Scientist: The site on this Bradyrhizobium ABC transporter substrate-binding protein mixes oily helical surface with charged side chains and loop backbone. A binder has to cover the nonpolar parts without stranding polar groups away from water. We start from a 93-residue minibinder.

The target sequence is: MSSSSGLAVGEGLIITQPFYWDLNDASRAWSARFGERQHGQSPTAFHAGVYSSVLAYLNAALAAGTNDAPAVIQKLKETPIDDALFGPIVVRADGRAIHNMYILKVKSPTASKSKWDLLEQVGVLSGPEAFRPLDQGGCPLVEPPKSN

The starting binder is: NEEKIKFIKKMKKMIENEEFFDFDDEDEDDEDDAKDVLKSISKLNYTEVKFLYKYLKKFLKEFKKPFKDDGKELKTFKILLYLTLSLVFPEIN

Computed backbone of the complex, before any changes:
Amino acid sequence: MSSSSGLAVGEGLIITQPFYWDLNDASRAWSARFGERQHGQSPTAFHAGVYSSVLAYLNAALAAGTNDAPAVIQKLKETPIDDALFGPIVVRADGRAIHNMYILKVKSPTASKSKWDLLEQVGVLSGPEAFRPLDQGGCPLVEPPKSN
Amino acid sequence: NEEKIKFIKKMKKMIENEEFFDFDDEDEDDEDDAKDVLKSISKLNYTEVKFLYKYLKKFLKEFKKPFKDDGKELKTFKILLYLTLSLVFPEIN
């Protein structure tokens, strides 16, 4: 969506994302470096996810002492990750990464300070709050949040 | 093995220095299975699919160099793709 037009249409909407360039100092710094290499583009959660997944894989390979994929995935499941962009990550037995999800609100056009300044954080769901236990179904992030 | 660990540390530095954000258009071919897996993910837009594919392809090409090719690239790619999707979507569709 275009920054100005999208802000006018979407003002006040609540969305949930695992990453936003302006979440904290680490996200801002990483996003600036991303933009230097990607023609000024601000990164999305997918760009951040690719970057962090590769780092997590490499750290697990270091901890396992090998590049053997089964050994690396086992190490990922055994070792909590402290990731600069996604915060604490736990890889569950089913392979799912459990991590924070941020509650963001679309800014009014007058509150936005740049083309990429679209959202403000209004809350956070920790990994356990954002992800259902293994024995339940569904993910709270793909269903509308309940009003509580 | 110290030499493998030293190489993995070097790869980690390359990633941390964002050396994998710059792509050549020299694409190959290449990973038809990887492309097929990406196509099954209907919620990504085309630009994101291309970035993810190119980034992972470049990483895998560099990561295998000192370990000899043994066909494990596809397994590593699938783990990275799944982990990426799990970081982005709490439920994988």
């Amino acid at each position: 969506m275009s920054s100005s037009s999208g802000l006018a249409v979407g003002e006040g909407l609540i969305i949930t994302q695992p990453f936003y360039w302006d979440l904290n100092d680490a996200s801002r710094a990483w996003s600036a470096r991303f933009g230097e290499r990607q023609h000024g583009q601000s990164p999305t959660a997918f760009h951040a996810g690719v970057y962090s997944s590769v780092l997590a894989y490499l750290n697990a390979a270091l901890a396992a002492g090998t590049n053997d994929a089964p050994a690396v995935i086992q190490k990922l499941k055994e070792t909590p990750i402290d990731d600069a962009l996604f915060g604490p990550i736990v890889v569950r037995a089913d392979g799912r990464a459990i991590h924070n999800m941020y509650i963001l609100k679309v800014k009014s056009p007058t509150a936005s300070k740049s083309k990429w300044d679209l959202l403000e954080q209004v809350g956070v769901l920790s990994g356990p709050e954002a992800f259902r236990p293994l024995d339940q179904g569904g993910c709270p992030l793909v269903e509308p949040p309940k009003s509580n | 093995n110290e030499e493998k660990i030293k190489f993995i540390k070097k790869m980690k530095k390359m990633i941390e220095n964002e050396e994998f954000f710059d792509f050549d258009d020299e694409d190959e071919d290449d990973e038809d299975d990887a492309k097929d897996v990406l196509k099954s993910i209907s919620k990504l837009n085309y630009t994101e699919v291309k970035f993810l594919y190119k980034y992972l392809k470049k990483f895998l090409k560099e990561f295998k160099k000192p370990f000899k090719d043994d066909g494990k690239e596809l397994k590593t790619f699938k783990i990275l793709l799944y982990l990426t999707l799990s970081l982005v979507f709490p439920e994988i569709n």

Colleague: All the structures and binding effects we discuss are computed predictions, not measurements. Each step alters the reference, meaning the best binder so far, and is judged against it.

Scientist: Tell me whether L85F with V88M, in the binder's helix 4, affects binding.

Colleague: It seems to: predicted binding weakens. Leu85 only grazes target Phe46, whereas Phe85 rests against it, and Met88 adds target Ala45 to valine's contact with Phe46. However, binder Phe89 loses its backbone hydrogen bond to target Arg96. The extra bulk may displace the adjoining loop, though neither substitution can be blamed alone.

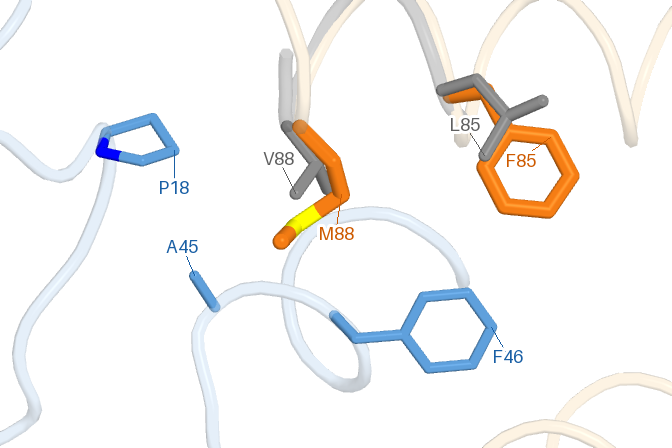
V88M and L85F near target Pro18, Ala45 and Phe46, with old side chains gray, new ones orange and target residues blue. Dashes in these pictures mark polar contacts in a single prediction; the text goes by what most predictions agree on, which may be fewer bonds.

Scientist: Up, down, or flat: how does the loop substitution F21I affect binding?

Colleague: Flat, by prediction, so the reference stays. Phe21 lies against target Trp30, Phe34, Arg37 and Tyr51. Isoleucine keeps Phe34 and Arg37, and touches Gln38 in place of a backbone hydrogen bond to it. Binder Glu18 trades its salt bridge with target Arg33 for a hydrogen bond to Trp30, so the loop appears able to adjust.

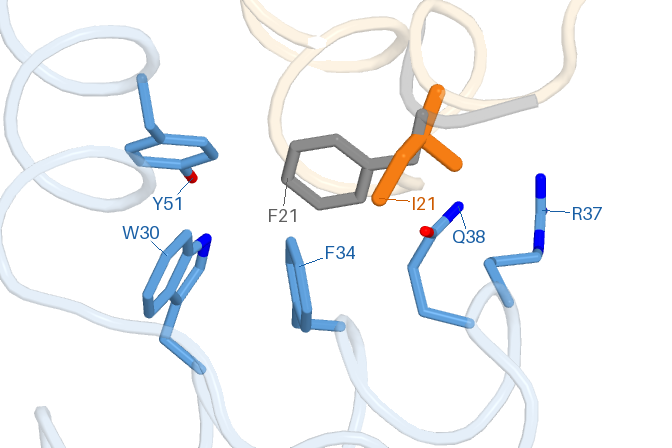
F21I beside target Trp30, Phe34, Arg37, Gln38 and Tyr51.

Scientist: And binding after S86F, in helix 4?

Colleague: Down, in the model. Ser86 hydrogen-bonds to the backbone of target Ala97 and has a backbone hydrogen bond with His99. Phenylalanine gives these up to lean on target Gly95 and Arg96, while binder Tyr82 loses Gly95. Nonpolar contact seems a poor replacement for those bonds.

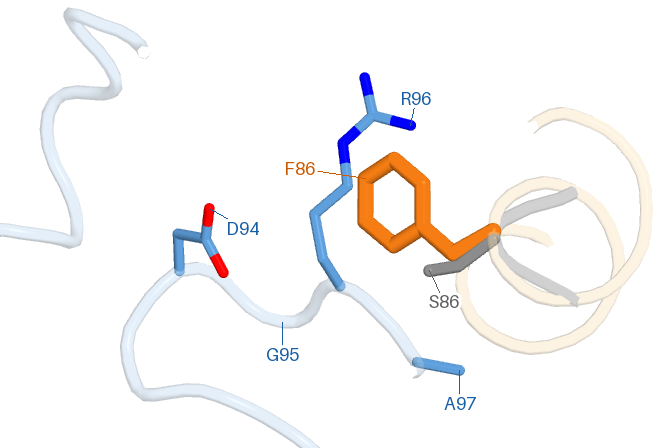
S86F with target Asp94, Gly95, Arg96 and Ala97.

Scientist: Is binding gained or reduced with L80F, in the same helix?

Colleague: Greatly reduced, the prediction says. Both side chains touch target Val54 and Tyr57, so their partners don't explain it. But binder Thr76 loses its hydrogen bond to target Tyr57, and binder Phe89 its backbone bond to target Arg96. The ring may be too large for the helix to seat properly.

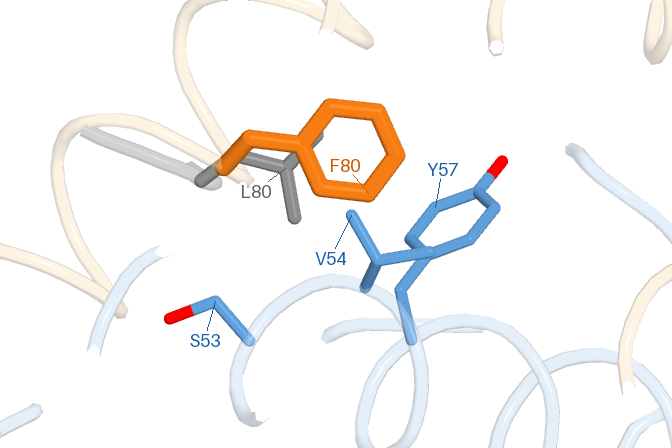
L80F with target Ser53, Val54 and Tyr57.

Scientist: Does E16Q in helix 1, together with F63L in helix 3, affect binding?

Colleague: It seems to: modelled binding weakens. Glu16 rests on target Leu55, and Phe63 on target Tyr57, Leu58 and Asn67. Their replacements only brush those residues. Looser packing is a likely cause, but I can't apportion it between them.

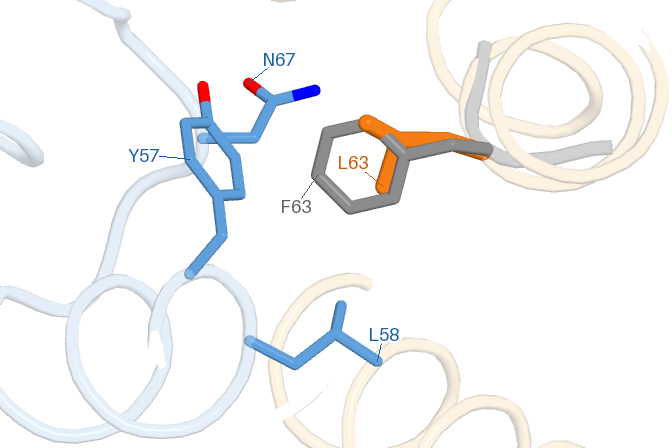
F63L with target Tyr57, Leu58 and Asn67.

Scientist: Which way does binding move with F21L, back in the loop?

Colleague: It is predicted to stay about level. Leucine retains target Phe34, Arg37 and the backbone bond to Gln38, but lets go of Trp30 and Tyr51. Taken with isoleucine, this suggests that a medium-sized hydrophobic side chain can stand in for the ring. The reference keeps Phe21.

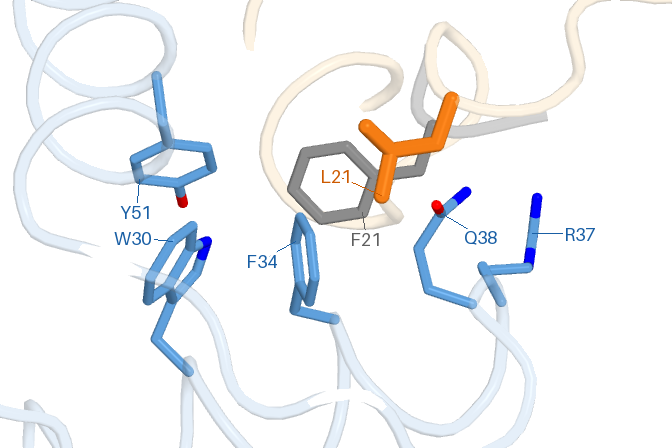
F21L among target Trp30, Phe34, Arg37, Gln38 and Tyr51.

Scientist: Up, down, or flat: binding after D22L in that loop and L56F in helix 3?

Colleague: Flat, as computed, so neither is kept. Leu22 replaces aspartate's salt bridge to target Arg37 with simple packing, while Phe56 reaches target Val54 as well as Val50. A loss and a gain may cancel, or both may matter little.

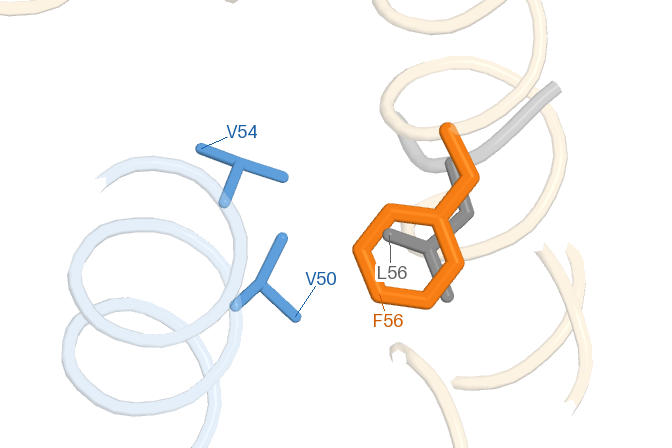
L56F beside target Val50 and Val54.

Scientist: Is binding gained or reduced with I15K, in helix 1?

Colleague: Predicted binding is sharply reduced. Ile15 sits against target Tyr51, Val54 and Leu55. The lysine variant cannot be placed reliably on the target, so it has no contacts to interpret. Presumably, burying a charge on that nonpolar patch costs too much.

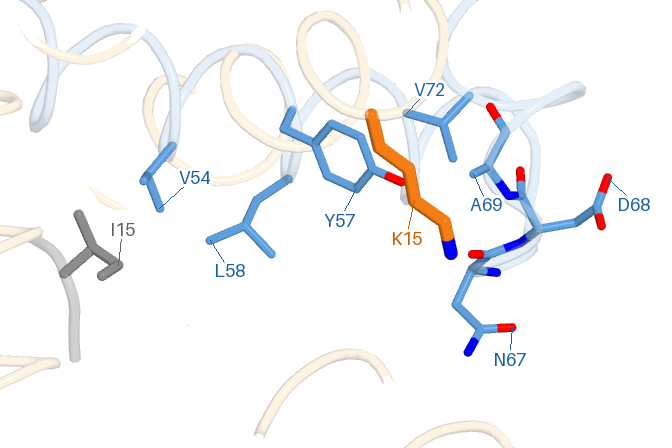
I15K laid onto the earlier design's pose, with target Val54, Tyr57, Leu58 and Asn67 among the residues drawn.

Scientist: Tell me whether F89N, in the loop after helix 4, affects binding.

Colleague: Apparently so: computed binding weakens. Phe89 has a backbone hydrogen bond to target Arg96, whereas Asn89 finds no lasting partner. Binder Glu48 also loses its hydrogen bond to target Thr44. Asparagine offers the same backbone, so the ring may help by positioning the loop.

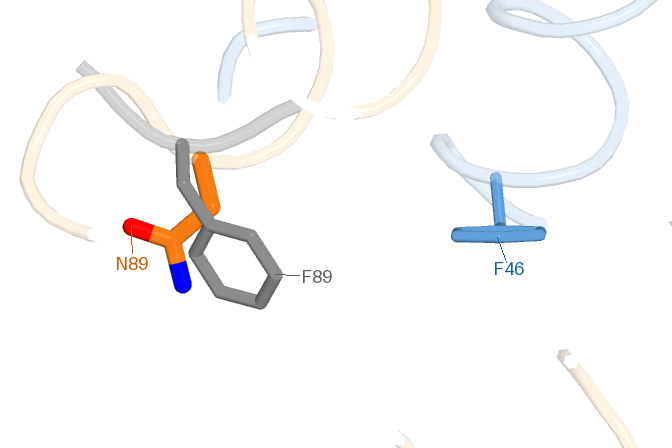
F89N near target Phe46.

Scientist: Up, down, or flat: what does I15A in helix 1 with L52I in helix 3 do?

Colleague: Up, in the prediction, and this pair becomes the reference. Ala15 keeps target Leu55 but gives up Tyr51 and Val54, while Ile52 adds target Phe46 to leucine's contact with Val50. Binder Glu18 gains hydrogen bonds to target Trp30 and the Phe34 backbone, although some contacts elsewhere go. The interface may settle into a better fit, but neither substitution earns the credit alone.

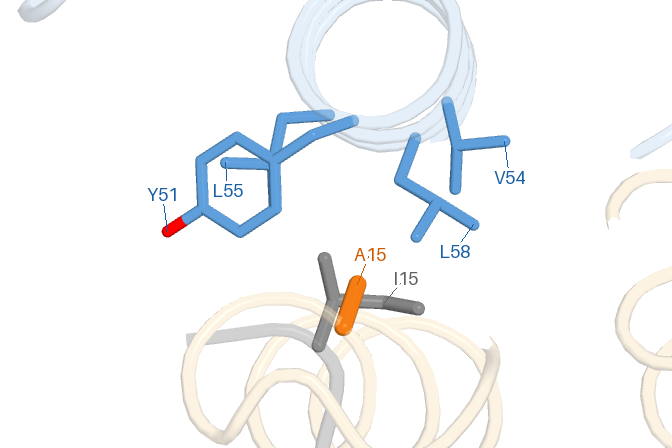
I15A with target Tyr51, Val54, Leu55 and Leu58.

Scientist: And binding after Y55Q in helix 3 plus T84A in helix 4?

Colleague: Down, by prediction. Tyr55 covers target Val50 and Val54, but glutamine reaches only Val50. Thr84 fits against target Gly49 and Val50 and hydrogen-bonds to Ser53, whereas alanine lacks the hydroxyl and hardly meets that surface. Either loss could be responsible, as could binder Glu18 parting from target Arg33.

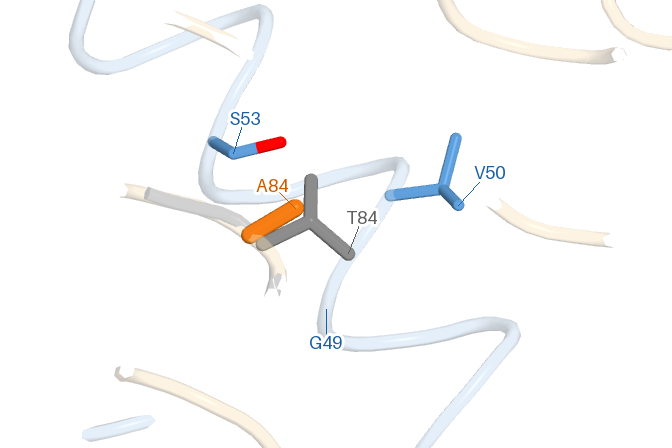
T84A with target Gly49, Val50 and Ser53.

Scientist: Is binding gained or reduced with L44K, in a loop, and F59Q, in helix 3?

Colleague: Heavily reduced, in the model. Leu44 leans on target Phe46, while Lys44 holds nothing consistently. Phe59 covers target Val54 and Leu58, while Gln59 merely skims Val50. Binder Phe51 and Tyr55 lose packing too. Together, the polar replacements probably strip the target helix of much of its hydrophobic cover.

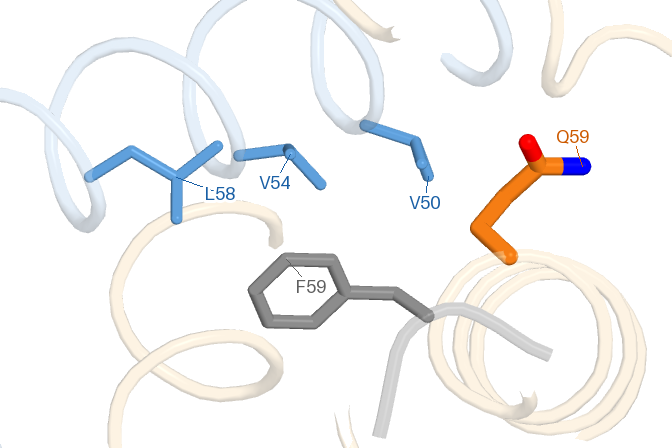
F59Q with target Val50, Val54 and Leu58.

Scientist: Does L83D, in helix 4, affect binding?

Colleague: It seems to: predicted binding falls steeply. Leu83 presses on target Ser53, but aspartate makes only glancing contact with target Gly95. Although serine is polar, a carboxylate here would probably shed water without finding a compensating charge. Binder Glu18 also loses its hydrogen bonds to target Trp30 and Phe34.

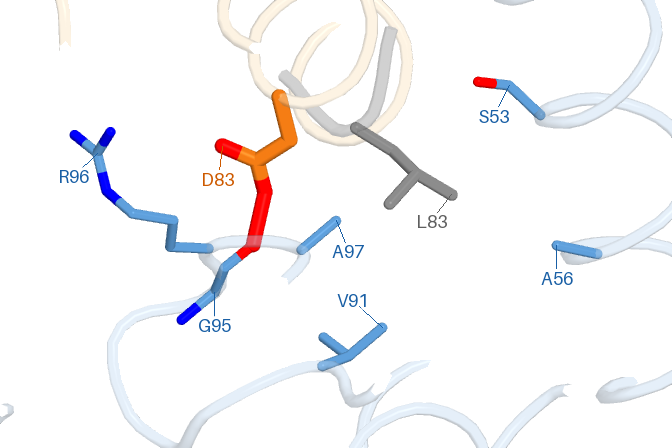
L83D among target Ser53, Ala56, Val91 and Gly95.

Scientist: Up, down, or flat: how does K72N, also in helix 4, affect binding?

Colleague: Up, as modelled, so it joins I15A and L52I in the reference. Lys72 forms a salt bridge with target Asp68 in the starting design, but has no stable partner once those substitutions are present. Asn72 hydrogen-bonds to the backbone of target Asn67 and Ala69. A short amide plausibly suits this backbone better than a long, flexible lysine.

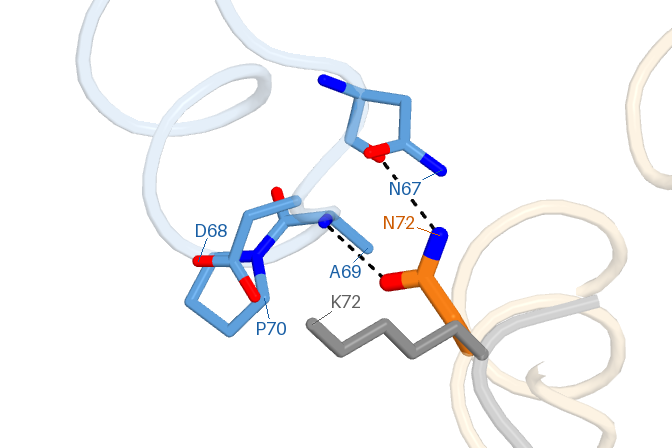
K72N beside target Asn67, Asp68, Ala69 and Pro70.

Scientist: And binding after E18M, in the loop following helix 1, with L80V in helix 4?

Colleague: Flat, by prediction, and the reference stands. Met18 still lies on target Trp30, Arg33 and Phe34, without glutamate's salt bridge or its bond to the Phe34 backbone. Val80 keeps target Tyr57 but loses Ser53 and Val54, and binder Asn72 loses its hydrogen bonds. New backbone bonds from binder Glu16 and Asn17 to target Tyr51 and Arg37, respectively, may compensate.

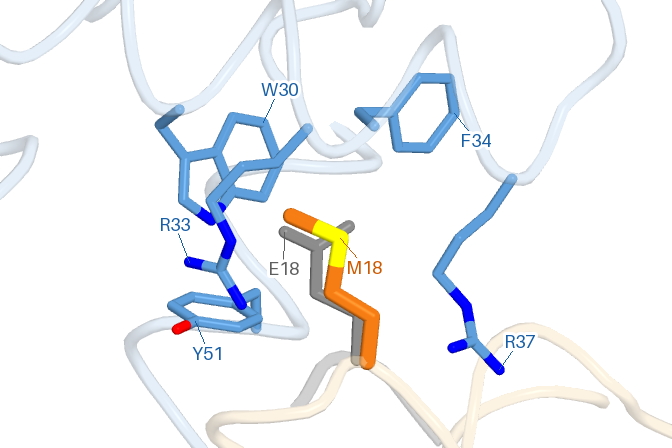
E18M with target Trp30, Arg33, Phe34, Arg37 and Tyr51.

Scientist: Which design is best overall?

Colleague: The one carrying I15A, L52I and K72N. It is predicted to bind far better than the start, with a confidently modelled interface.

Its sequence is: NEEKIKFIKKMKKMAENEEFFDFDDEDEDDEDDAKDVLKSISKLNYTEVKFIYKYLKKFLKEFKKPFKDDGNELKTFKILLYLTLSLVFPEIN

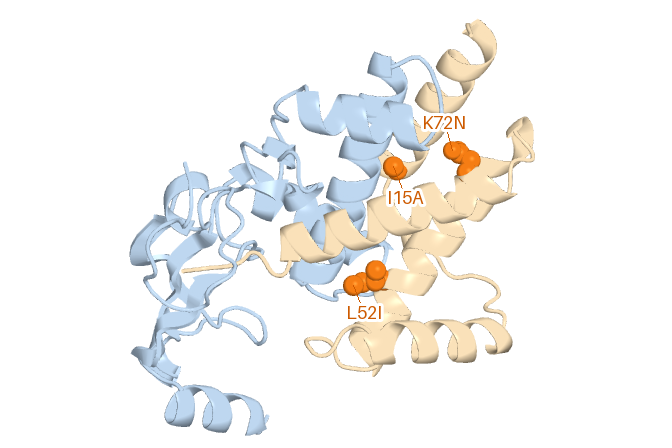
The whole final complex, with the target pale blue, the binder pale orange and side chains that differ from the start as orange spheres.

Scientist: So what does this target want from a binder?

Colleague: The predictions favor hydrophobic cover along the target helix from Phe46 to Leu58, supplied by binder Leu44, Ile52, Tyr55, Phe59, Phe63, Leu80 and Leu83, though much of that evidence comes from paired substitutions. They also favor compact hydrogen-bonding residues on the binder: Asn72 and Ser86 against target backbone, and probably Thr84 against target Ser53.

Binder position 15 does well with alanine, at least alongside Ile52. Position 21 accepts phenylalanine, leucine or isoleucine, while 89 prefers phenylalanine to asparagine. The predictions argue against lysine at 15, aspartate at 83, polar residues at 44 and 59 together, phenylalanine at 80 or 86, and enlarging 85 and 88 together. Extra bulk appears a poor bargain here when it costs existing hydrogen bonds.